Nanobody recognition of a DUF2283 domain-containing protein

The target is a DUF2283 domain-containing protein from Cyanobacteriota.

Target sequence: MKINYNSIEKTAYIELFSSEIIESEEVTSGIVYDFDAQEKIVGIELYHIEKLSIEELKSLYQVLETREEKQQLSDFLTSLIAVQAA

Starting nanobody, numbered sequentially along the chain: QVQLVESGGGLVQAGGSLRLSCAASRRAQGVFVMAWFRQAPGKEREFVAKILKLDDSTTYGDSVKGRFTISRDKGKNTVYLQMDSLKPEDTAVYYCAADYVDSGEDTEEAFKYWGQGTQVTVSS

Structure prediction before any mutation:
Amino acid sequence: MKINYNSIEKTAYIELFSSEIIESEEVTSGIVYDFDAQEKIVGIELYHIEKLSIEELKSLYQVLETREEKQQLSDFLTSLIAVQAA
Amino acid sequence: QVQLVESGGGLVQAGGSLRLSCAASRRAQGVFVMAWFRQAPGKEREFVAKILKLDDSTTYGDSVKGRFTISRDKGKNTVYLQMDSLKPEDTAVYYCAADYVDSGEDTEEAFKYWGQGTQVTVSS
Repeated sequence: MKINYNSIEKTAYIELFSSEIIESEEVTSGIVYDFDAQEKIVGIELYHIEKLSIEELKSLYQVLETREEKQQLSDFLTSLIAVQAA
Repeated sequence: QVQLVESGGGLVQAGGSLRLSCAASRRAQGVFVMAWFRQAPGKEREFVAKILKLDDSTTYGDSVKGRFTISRDKGKNTVYLQMDSLKPEDTAVYYCAADYVDSGEDTEEAFKYWGQGTQVTVSS
């Protein structure tokens, strides 16, 4: 899993798989799921990250398959909260 | 888009039981919350039950608590509603609903995706 974060624009991209994106759906304000031809979620786009609620961020864990992916997401979100507190 | 199809509705006598199923399309892989609502003629949709896929935690409407059980099949994108001790007041069209995010609210506006509904009729 690869996470690309832009701290200036408050956007992130989480690449779950390298498959071609066929369709995207904004599932709530600030969260977009990218789907491949088999309707599998292959990427997650985040924007206005500072406005996302704890519940919205928790919903991202449902998409992750491995403990390693969940830990990587947790480390990322923890780093964002620490920066916001400063 | 997420597609939801309800089944298992029908006619049953008071005191009886029915089991509803909601089959979800593969697009629902990332759905976080699934719910049942119902609508009797001339009334607004009423929350019945919801389940969170992450931990299987459940919430029930007061009118069905203790009589209805929501559950899901982890191997399939399928949610069930077991309805026991049915009353004529339970007569309604039952709708499956889903969302990628749980707002914490149990209102019709909290859910983005809906099925077409299945009729449940409870005779006295």

Every structure and binding effect described here is a computed prediction, not a measurement.

1. The first variant applies Phe32Pro + Phe111Tyr to the starting design, the initial template. The binder's Phe32, in CDR1, rests against target Ser59 and Gln62, while Phe111, in CDR3, makes no lasting contact. The pair probably makes little difference to predicted binding and is not kept. Pro32 touches only Gln62, Tyr111 finds no steady partner, and binder Val101 gains contact with target Glu55, which may offset the loss of the aromatic ring.

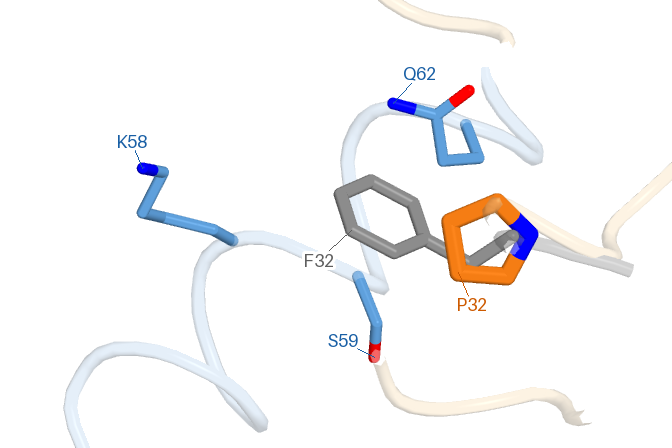
Phe32Pro, with the old side chain in gray, the new one in orange, and target Lys58, Ser59 and Gln62 in blue. Only one of the repeated predictions is pictured each time, with dashes for its possible hydrogen bonds; the text follows the consensus of the predictions, so the two can differ.

2. Tyr100Trp + Tyr113Phe changes two CDR3 tyrosines. Tyr100 lies against target Val27 and Tyr33, and Tyr113 hydrogen-bonds to target Glu25, all on β-strands. The thing to know about this pair is that it weakens the modelled interaction, so the template stands. The variant cannot be placed reliably on the target. Either the larger ring at 100 or the missing hydroxyl at 113 could be responsible.

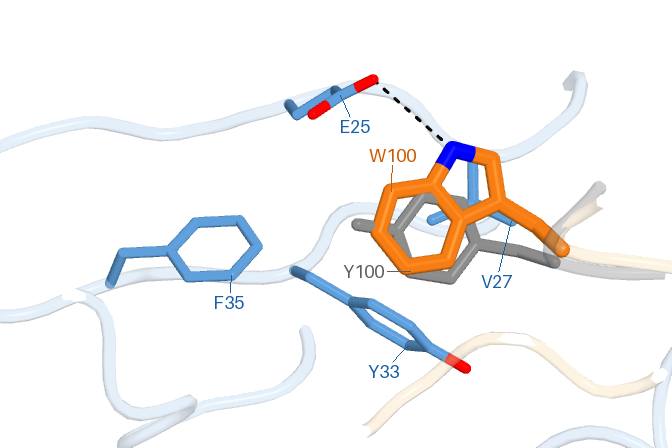
Tyr100Trp beside target Glu25, Val27, Tyr33 and Phe35.

3. Lys53Ser + Tyr100Leu shortens a CDR2 lysine that grazes target Gln62 and replaces the ring lying on target Val27 and Tyr33. Computation suggests poorer binding, and neither mutation is retained. No dependable arrangement of the complex emerges. Leucine may cover the hydrophobic patch less well than a flat ring, but its effect cannot be separated from that of the serine.

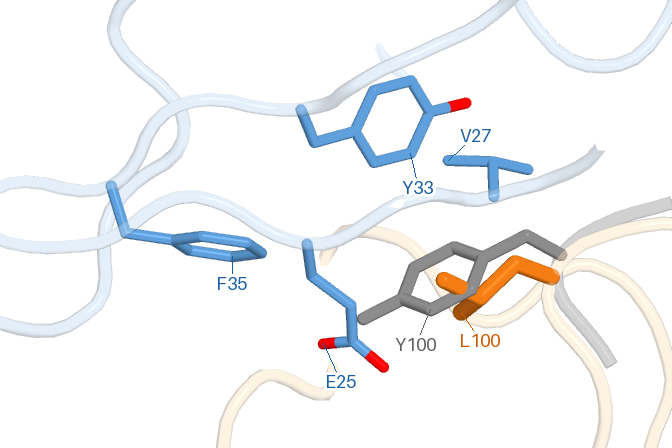
Tyr100Leu with target Glu25, Val27, Tyr33 and Phe35.

4. Val101Tyr puts an aromatic ring in place of a CDR3 valine that contacts target Thr28 and Glu56. The sequence containing it is predicted to bind more loosely than the template and is set aside. Its position on the target is too uncertain to assign contacts. The space between Thr28 and the target's helix may suit only a compact side chain.

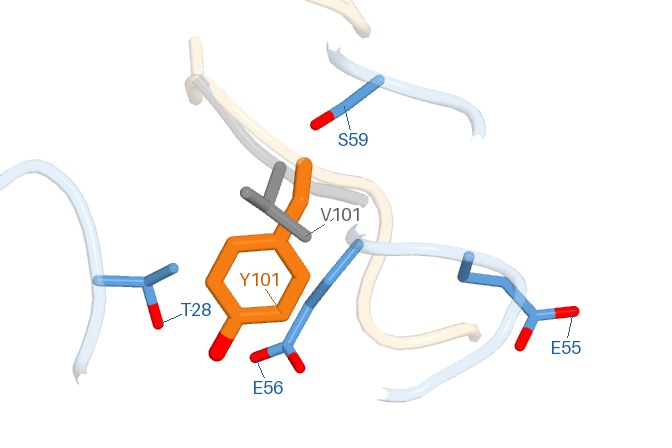
Val101Tyr among target Thr28, Glu55, Glu56 and Ser59.

5. Leu54Gly removes a CDR2 side chain that only brushes target Gln62. The binder bearing it is expected to engage the target less tightly than the template does, so leucine stays. The modelled complex is unreliable, and so faint a contact hardly explains the loss. Glycine allows much more backbone motion and may loosen the loop.

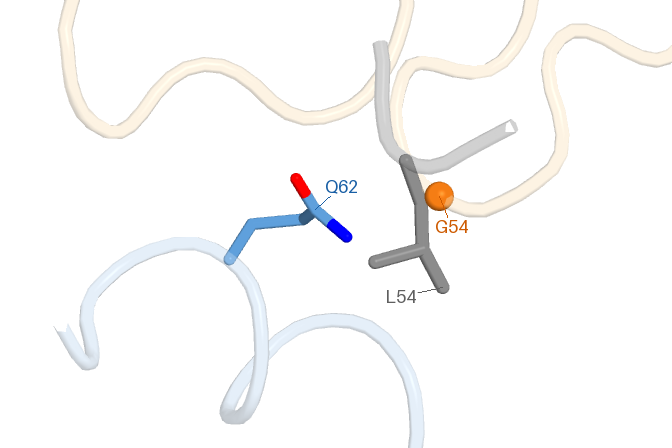
Leu54Gly near target Gln62.

6. Tyr113Leu replaces the CDR3 tyrosine that hydrogen-bonds to target Glu25. In the prediction it probably impairs binding, and the template is unchanged. No trustworthy contacts can be read for the variant. Leucine has no side-chain donor to offer a carboxylate, so loss of the hydrogen bond is a plausible cause.

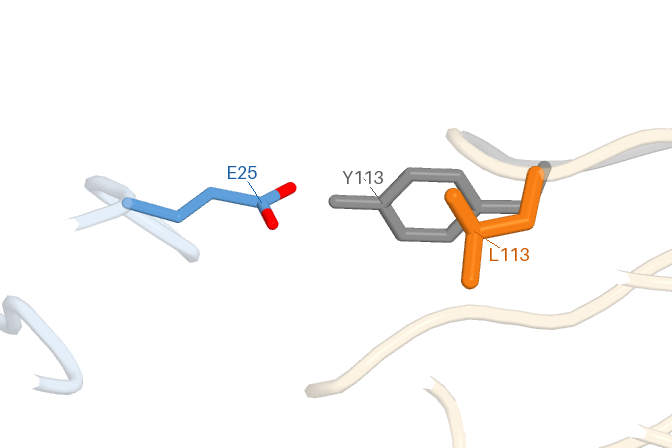
Tyr113Leu beside target Glu25.

7. Tyr100Arg brings a positive charge to the CDR3 position that covers target Val27 and Tyr33. The point to note is that it leaves the computed interaction about as strong as before, and tyrosine is retained. Arg100 keeps both contacts, as its long hydrocarbon stem allows, and adds a salt bridge to target Glu25. Binder Arg27 loses its own bridge to Glu25 while settling against target Glu23. Binder Gln29 gains contact and a hydrogen bond with target Ile41, through the latter's backbone, but binder Arg26 loses its bond to the backbone of target Gln38. The gains and losses appear to cancel.

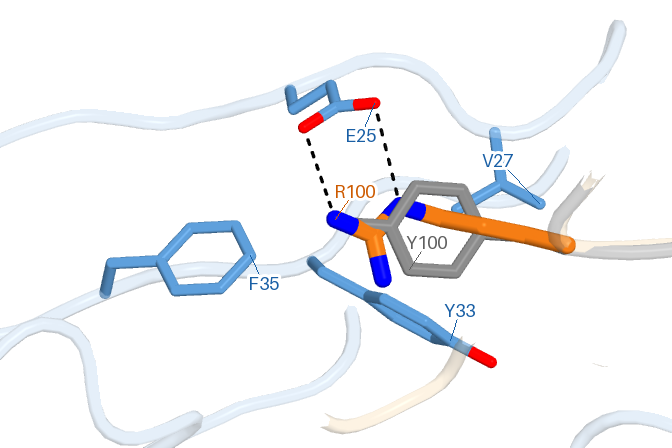
Tyr100Arg with target Glu25, Val27, Tyr33 and Phe35.

8. Gly104Glu adds an acidic side chain at a CDR3 position with no persistent target contact. Modelling suggests essentially unchanged binding, and the mutation is not adopted. Glu104 comes near target Glu55, which is also negative. Any repulsion seems to cost little, perhaps because water screens the charges.

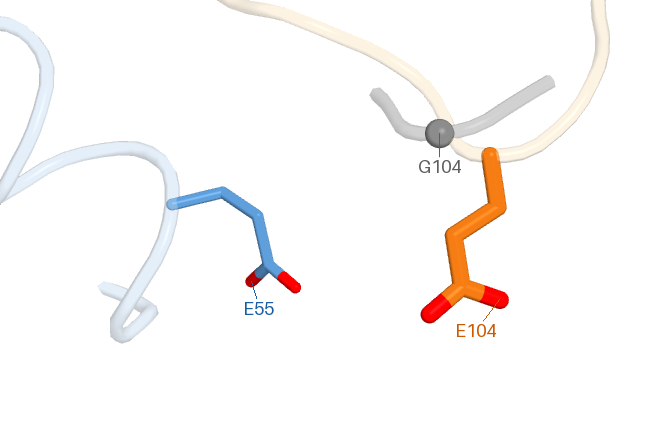
Gly104Glu near target Glu55.

9. Tyr113Trp enlarges the CDR3 ring that hydrogen-bonds to target Glu25. This sequence is predicted to hold the target more loosely, so Tyr113 remains. The variant has no well-defined placement. Tryptophan can donate a hydrogen bond, but from a different position, and together with the leucine and phenylalanine variants this suggests that the reach of the tyrosine hydroxyl matters.

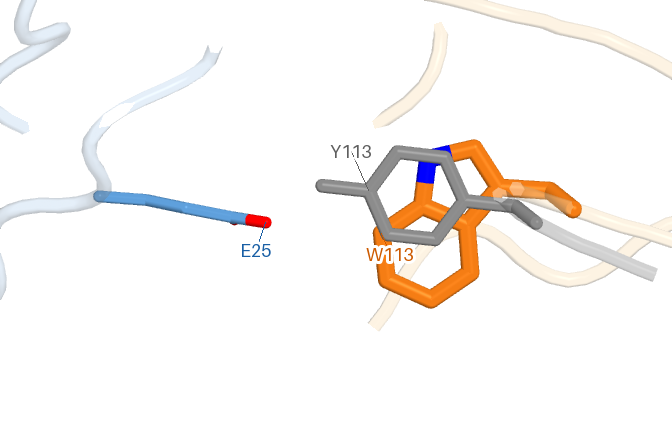
Tyr113Trp beside target Glu25.

10. Arg26Tyr + Val101Asn alters two loops. In CDR1, Arg26 leans on target Gln38 and hydrogen-bonds to its backbone; in CDR3, Val101 touches target Thr28 and Glu56. The binder bearing both is predicted to engage the target far less tightly than the template and is discarded. Its contacts cannot be assigned with confidence. Removing a positive charge near an acidic surface and putting a polar amide in place of valine could each contribute.

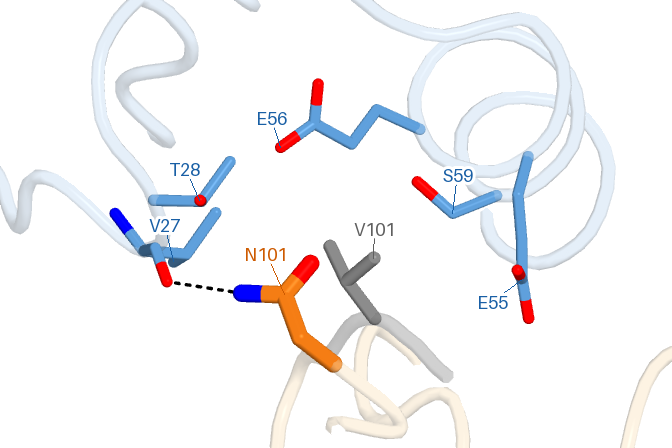
Val101Asn among target Val27, Thr28, Glu55, Glu56 and Ser59.

11. Phe32Tyr adds a hydroxyl to the CDR1 ring that meets Ser59 and Gln62 on the target's helix. It probably improves binding, according to the prediction, and this variant becomes the template. Tyr32 now lies against target Lys58 and Ser59. A ring with a polar tip may suit this polar helix face better, although no hydrogen bond from the hydroxyl appears in this model.

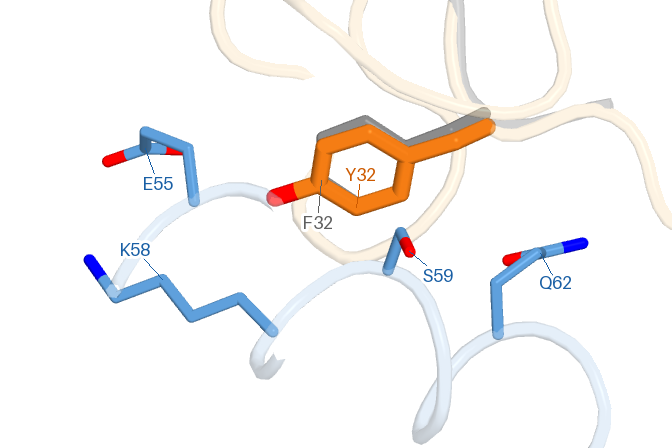
Phe32Tyr with target Glu55, Lys58, Ser59 and Gln62.

12. Val101Thr exchanges a methyl group for a hydroxyl in the CDR3 residue touching target Thr28 and Glu56. The main finding is that it leaves the predicted strength of the interaction much the same, and valine stays. Thr101 keeps both contacts, and binder Tyr32 gains a hydrogen bond to target Glu55. Threonine has nearly the shape of valine, which suggests that some polarity is tolerated here if the shape is preserved.

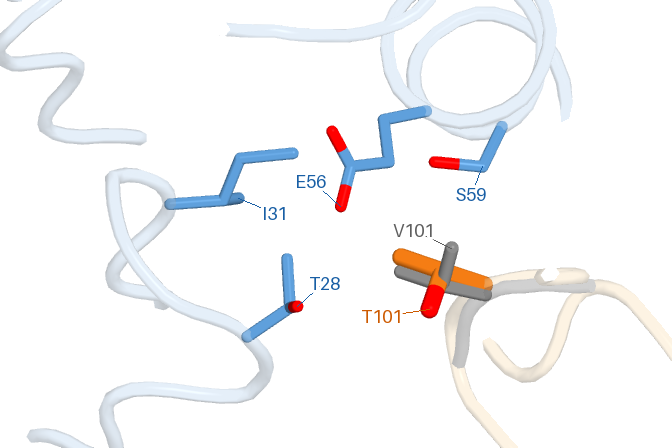
Val101Thr among target Thr28, Ile31, Glu56 and Ser59.

13. Val101Ile lengthens the same valine, next to target Thr28 and Glu56, by one carbon. The calculation points to poorer binding, and the template is kept. Ile101 touches the same residues, so the contacts alone do not explain the result. Taken with the tyrosine and threonine variants, it implies a tight limit on size.

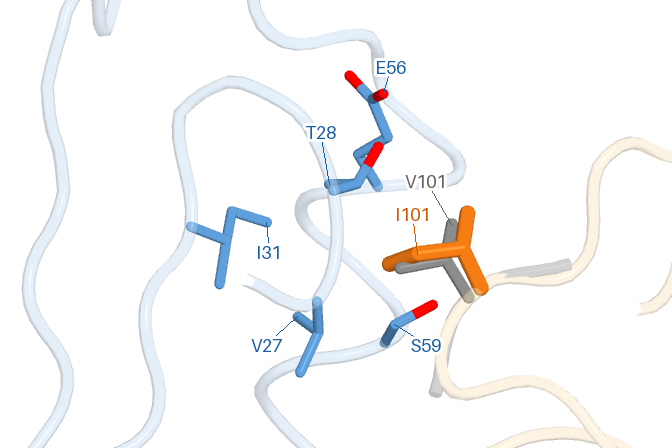
Val101Ile among target Val27, Thr28, Ile31, Glu56 and Ser59.

14. Asp99Met replaces a CDR3 aspartate in marginal contact with target Val27. The sequence containing it binds more loosely in the model and is dropped. Met99 makes no more of Val27 than the aspartate does, and binder Leu54 loses a contact with target Tyr61 that is present in the template. An effect in another loop hints that Asp99 helps to shape or orient the binding surface.

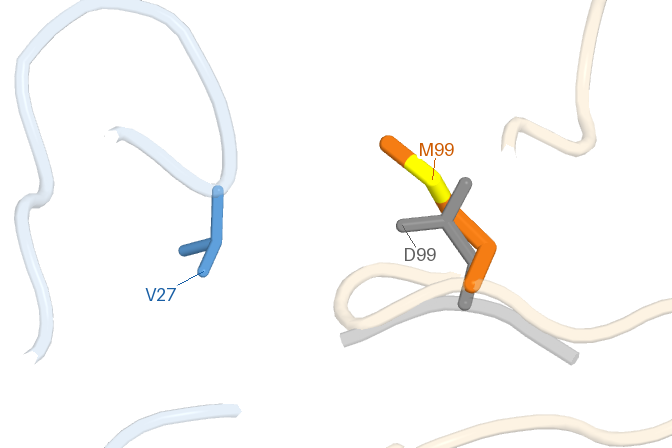
Asp99Met near target Val27.

15. Arg27Asn shortens and neutralizes a CDR1 residue that forms salt bridges with target Glu23, Glu25 and Glu39 and lies along target Phe35 and Glu39. This binder is expected to engage the target far less tightly than the template does, so arginine is retained. No reliable binding geometry is found. Asparagine has neither the charge nor the length to serve the glutamate cluster, which is likely a principal anchor point.

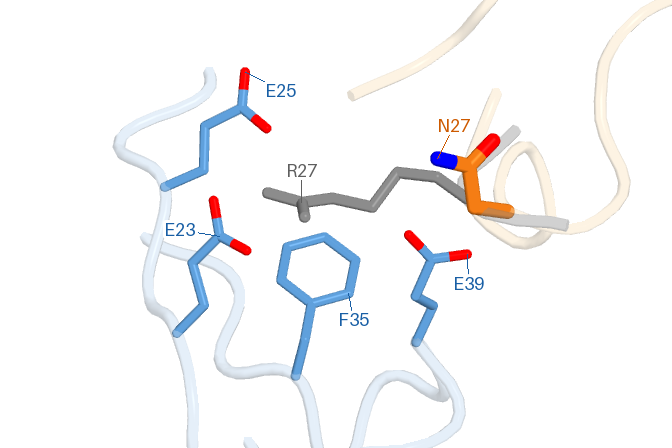
Arg27Asn with target Glu23, Glu25, Phe35 and Glu39.

16. Arg26Leu + Lys53Ser removes two positive charges. In the template, Arg26 of CDR1 touches target Gln38 and bonds to its backbone, while Lys53 of CDR2 rests against target Gln62. The pair probably impairs modelled binding and is not carried forward. Leu26 only skims target Gln38 and Glu39, whereas Ser53 maintains contact with Gln62. The lost interactions point toward position 26, though neither mutation is tested alone.

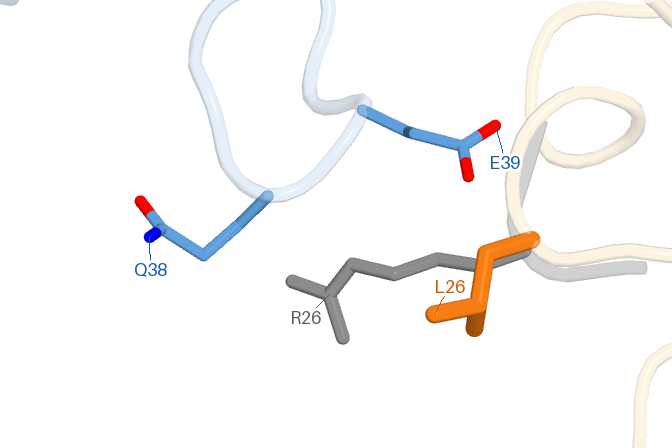
Arg26Leu beside target Gln38 and Glu39.

17. Lys53Leu puts a branched hydrocarbon in place of the CDR2 lysine resting against target Gln62. The thing to know here is that it strengthens the predicted interaction, and it joins Tyr32 in the template. Leu53 itself scarcely reaches Gln62. In CDR1, Arg26 gives up its hydrogen bond to target Gln38 and meets target Glu39, while Gln29 settles against target Ile41 and bonds to its backbone. The benefit may come indirectly, from a change in how the binder sits, although the same Gln29 contacts bring no net gain with Tyr100Arg.

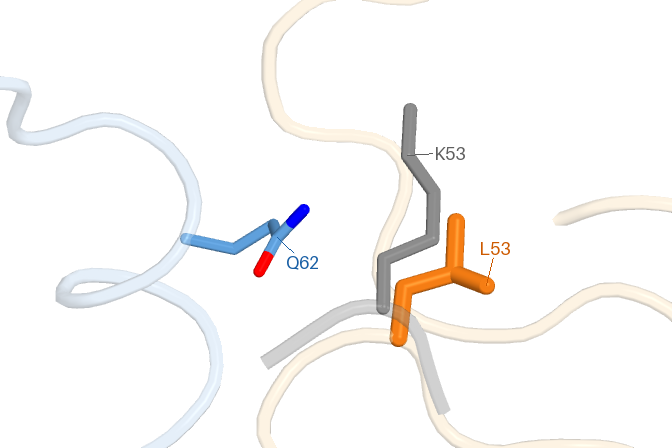
Lys53Leu near target Gln62.

18. Val31Ile enlarges a CDR1 residue in glancing contact with target Gln62. Computation suggests that binding is about unchanged, and the template keeps valine. Ile31 hydrogen-bonds to Gln62 through its own backbone, an interaction that does not require isoleucine. The extra carbon apparently adds little.

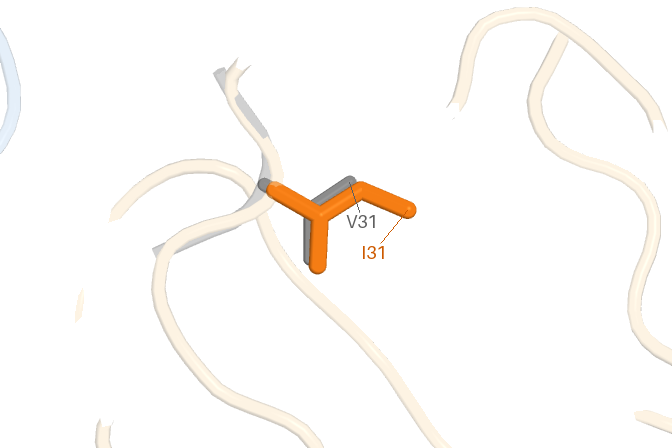
Val31Ile, with no target residue close enough to be drawn.

19. Asp102Trp + Lys112Arg changes two charged CDR3 residues. Asp102 sits near the like charge of target Glu55, and Lys112 hydrogen-bonds to the backbone of target Glu26 and Val27. The sequence containing both is predicted to bind more tightly and becomes the template. Trp102 lies against Glu55, replacing a probable repulsion with surface contact. Arg112 preserves the backbone bonds, rests on Val27 and forms a salt bridge with target Glu25, plausibly because its broad guanidinium group can serve several acceptors at once. Either mutation, or both, may account for the gain.

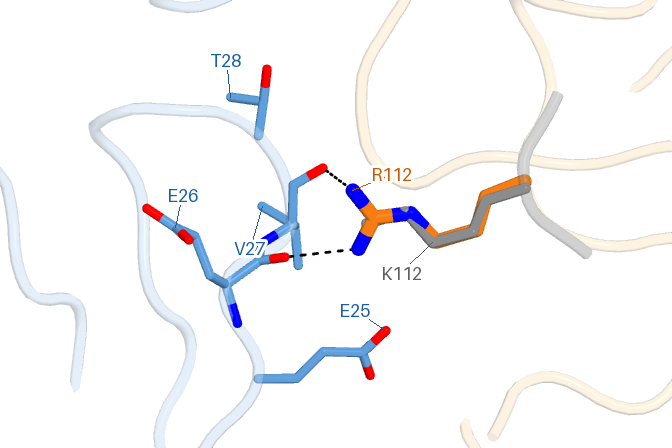
Lys112Arg with target Glu25, Glu26, Val27 and Thr28.

The best design overall carries Phe32Tyr + Lys53Leu + Asp102Trp + Lys112Arg. It is predicted to bind far better than the starting nanobody, and its interface is modelled with confidence.

Final sequence: QVQLVESGGGLVQAGGSLRLSCAASRRAQGVYVMAWFRQAPGKEREFVAKILLLDDSTTYGDSVKGRFTISRDKGKNTVYLQMDSLKPEDTAVYYCAADYVWSGEDTEEAFRYWGQGTQVTVSS

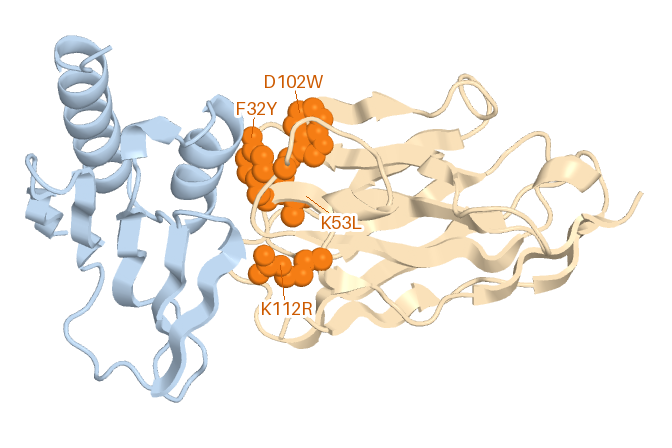
The whole final complex, with the target in pale blue, the binder in pale orange, and the side chains that differ from the start as orange spheres.

The predictions favor a binder that meets the target's acidic strands and neighboring loop with positive charges and hydrogen-bond donors. Binder Arg27 spans target Glu23, Glu25 and Glu39. It is supported by binder Arg26 at Glu39 and by binder Arg112 and Tyr113 at Glu25. Arg112 and Gln29 of the binder also bond to the target's backbone. Binder position 100 calls for a side chain that can cover target Val27 and Tyr33, as tyrosine and arginine both do.

Along the target's helix, the predictions favor uncharged side chains. Binder Tyr32 lies on target Lys58 and Ser59 and bonds to target Glu55, which binder Trp102 also touches. Leucine suits binder positions 53 and 54, the latter contacting target Tyr61. Binder position 101, between target Thr28 and the helix, does best with a small β-branched residue, valine or threonine.

The changes to avoid in the binder, on these predictions, are removing Arg27, replacing Tyr113, enlarging residue 101, and the mutations Leu54Gly and Asp99Met, which show that a residue with little direct contact can still matter. Replacing Arg26 also looks unfavorable, though that evidence comes only from paired mutations.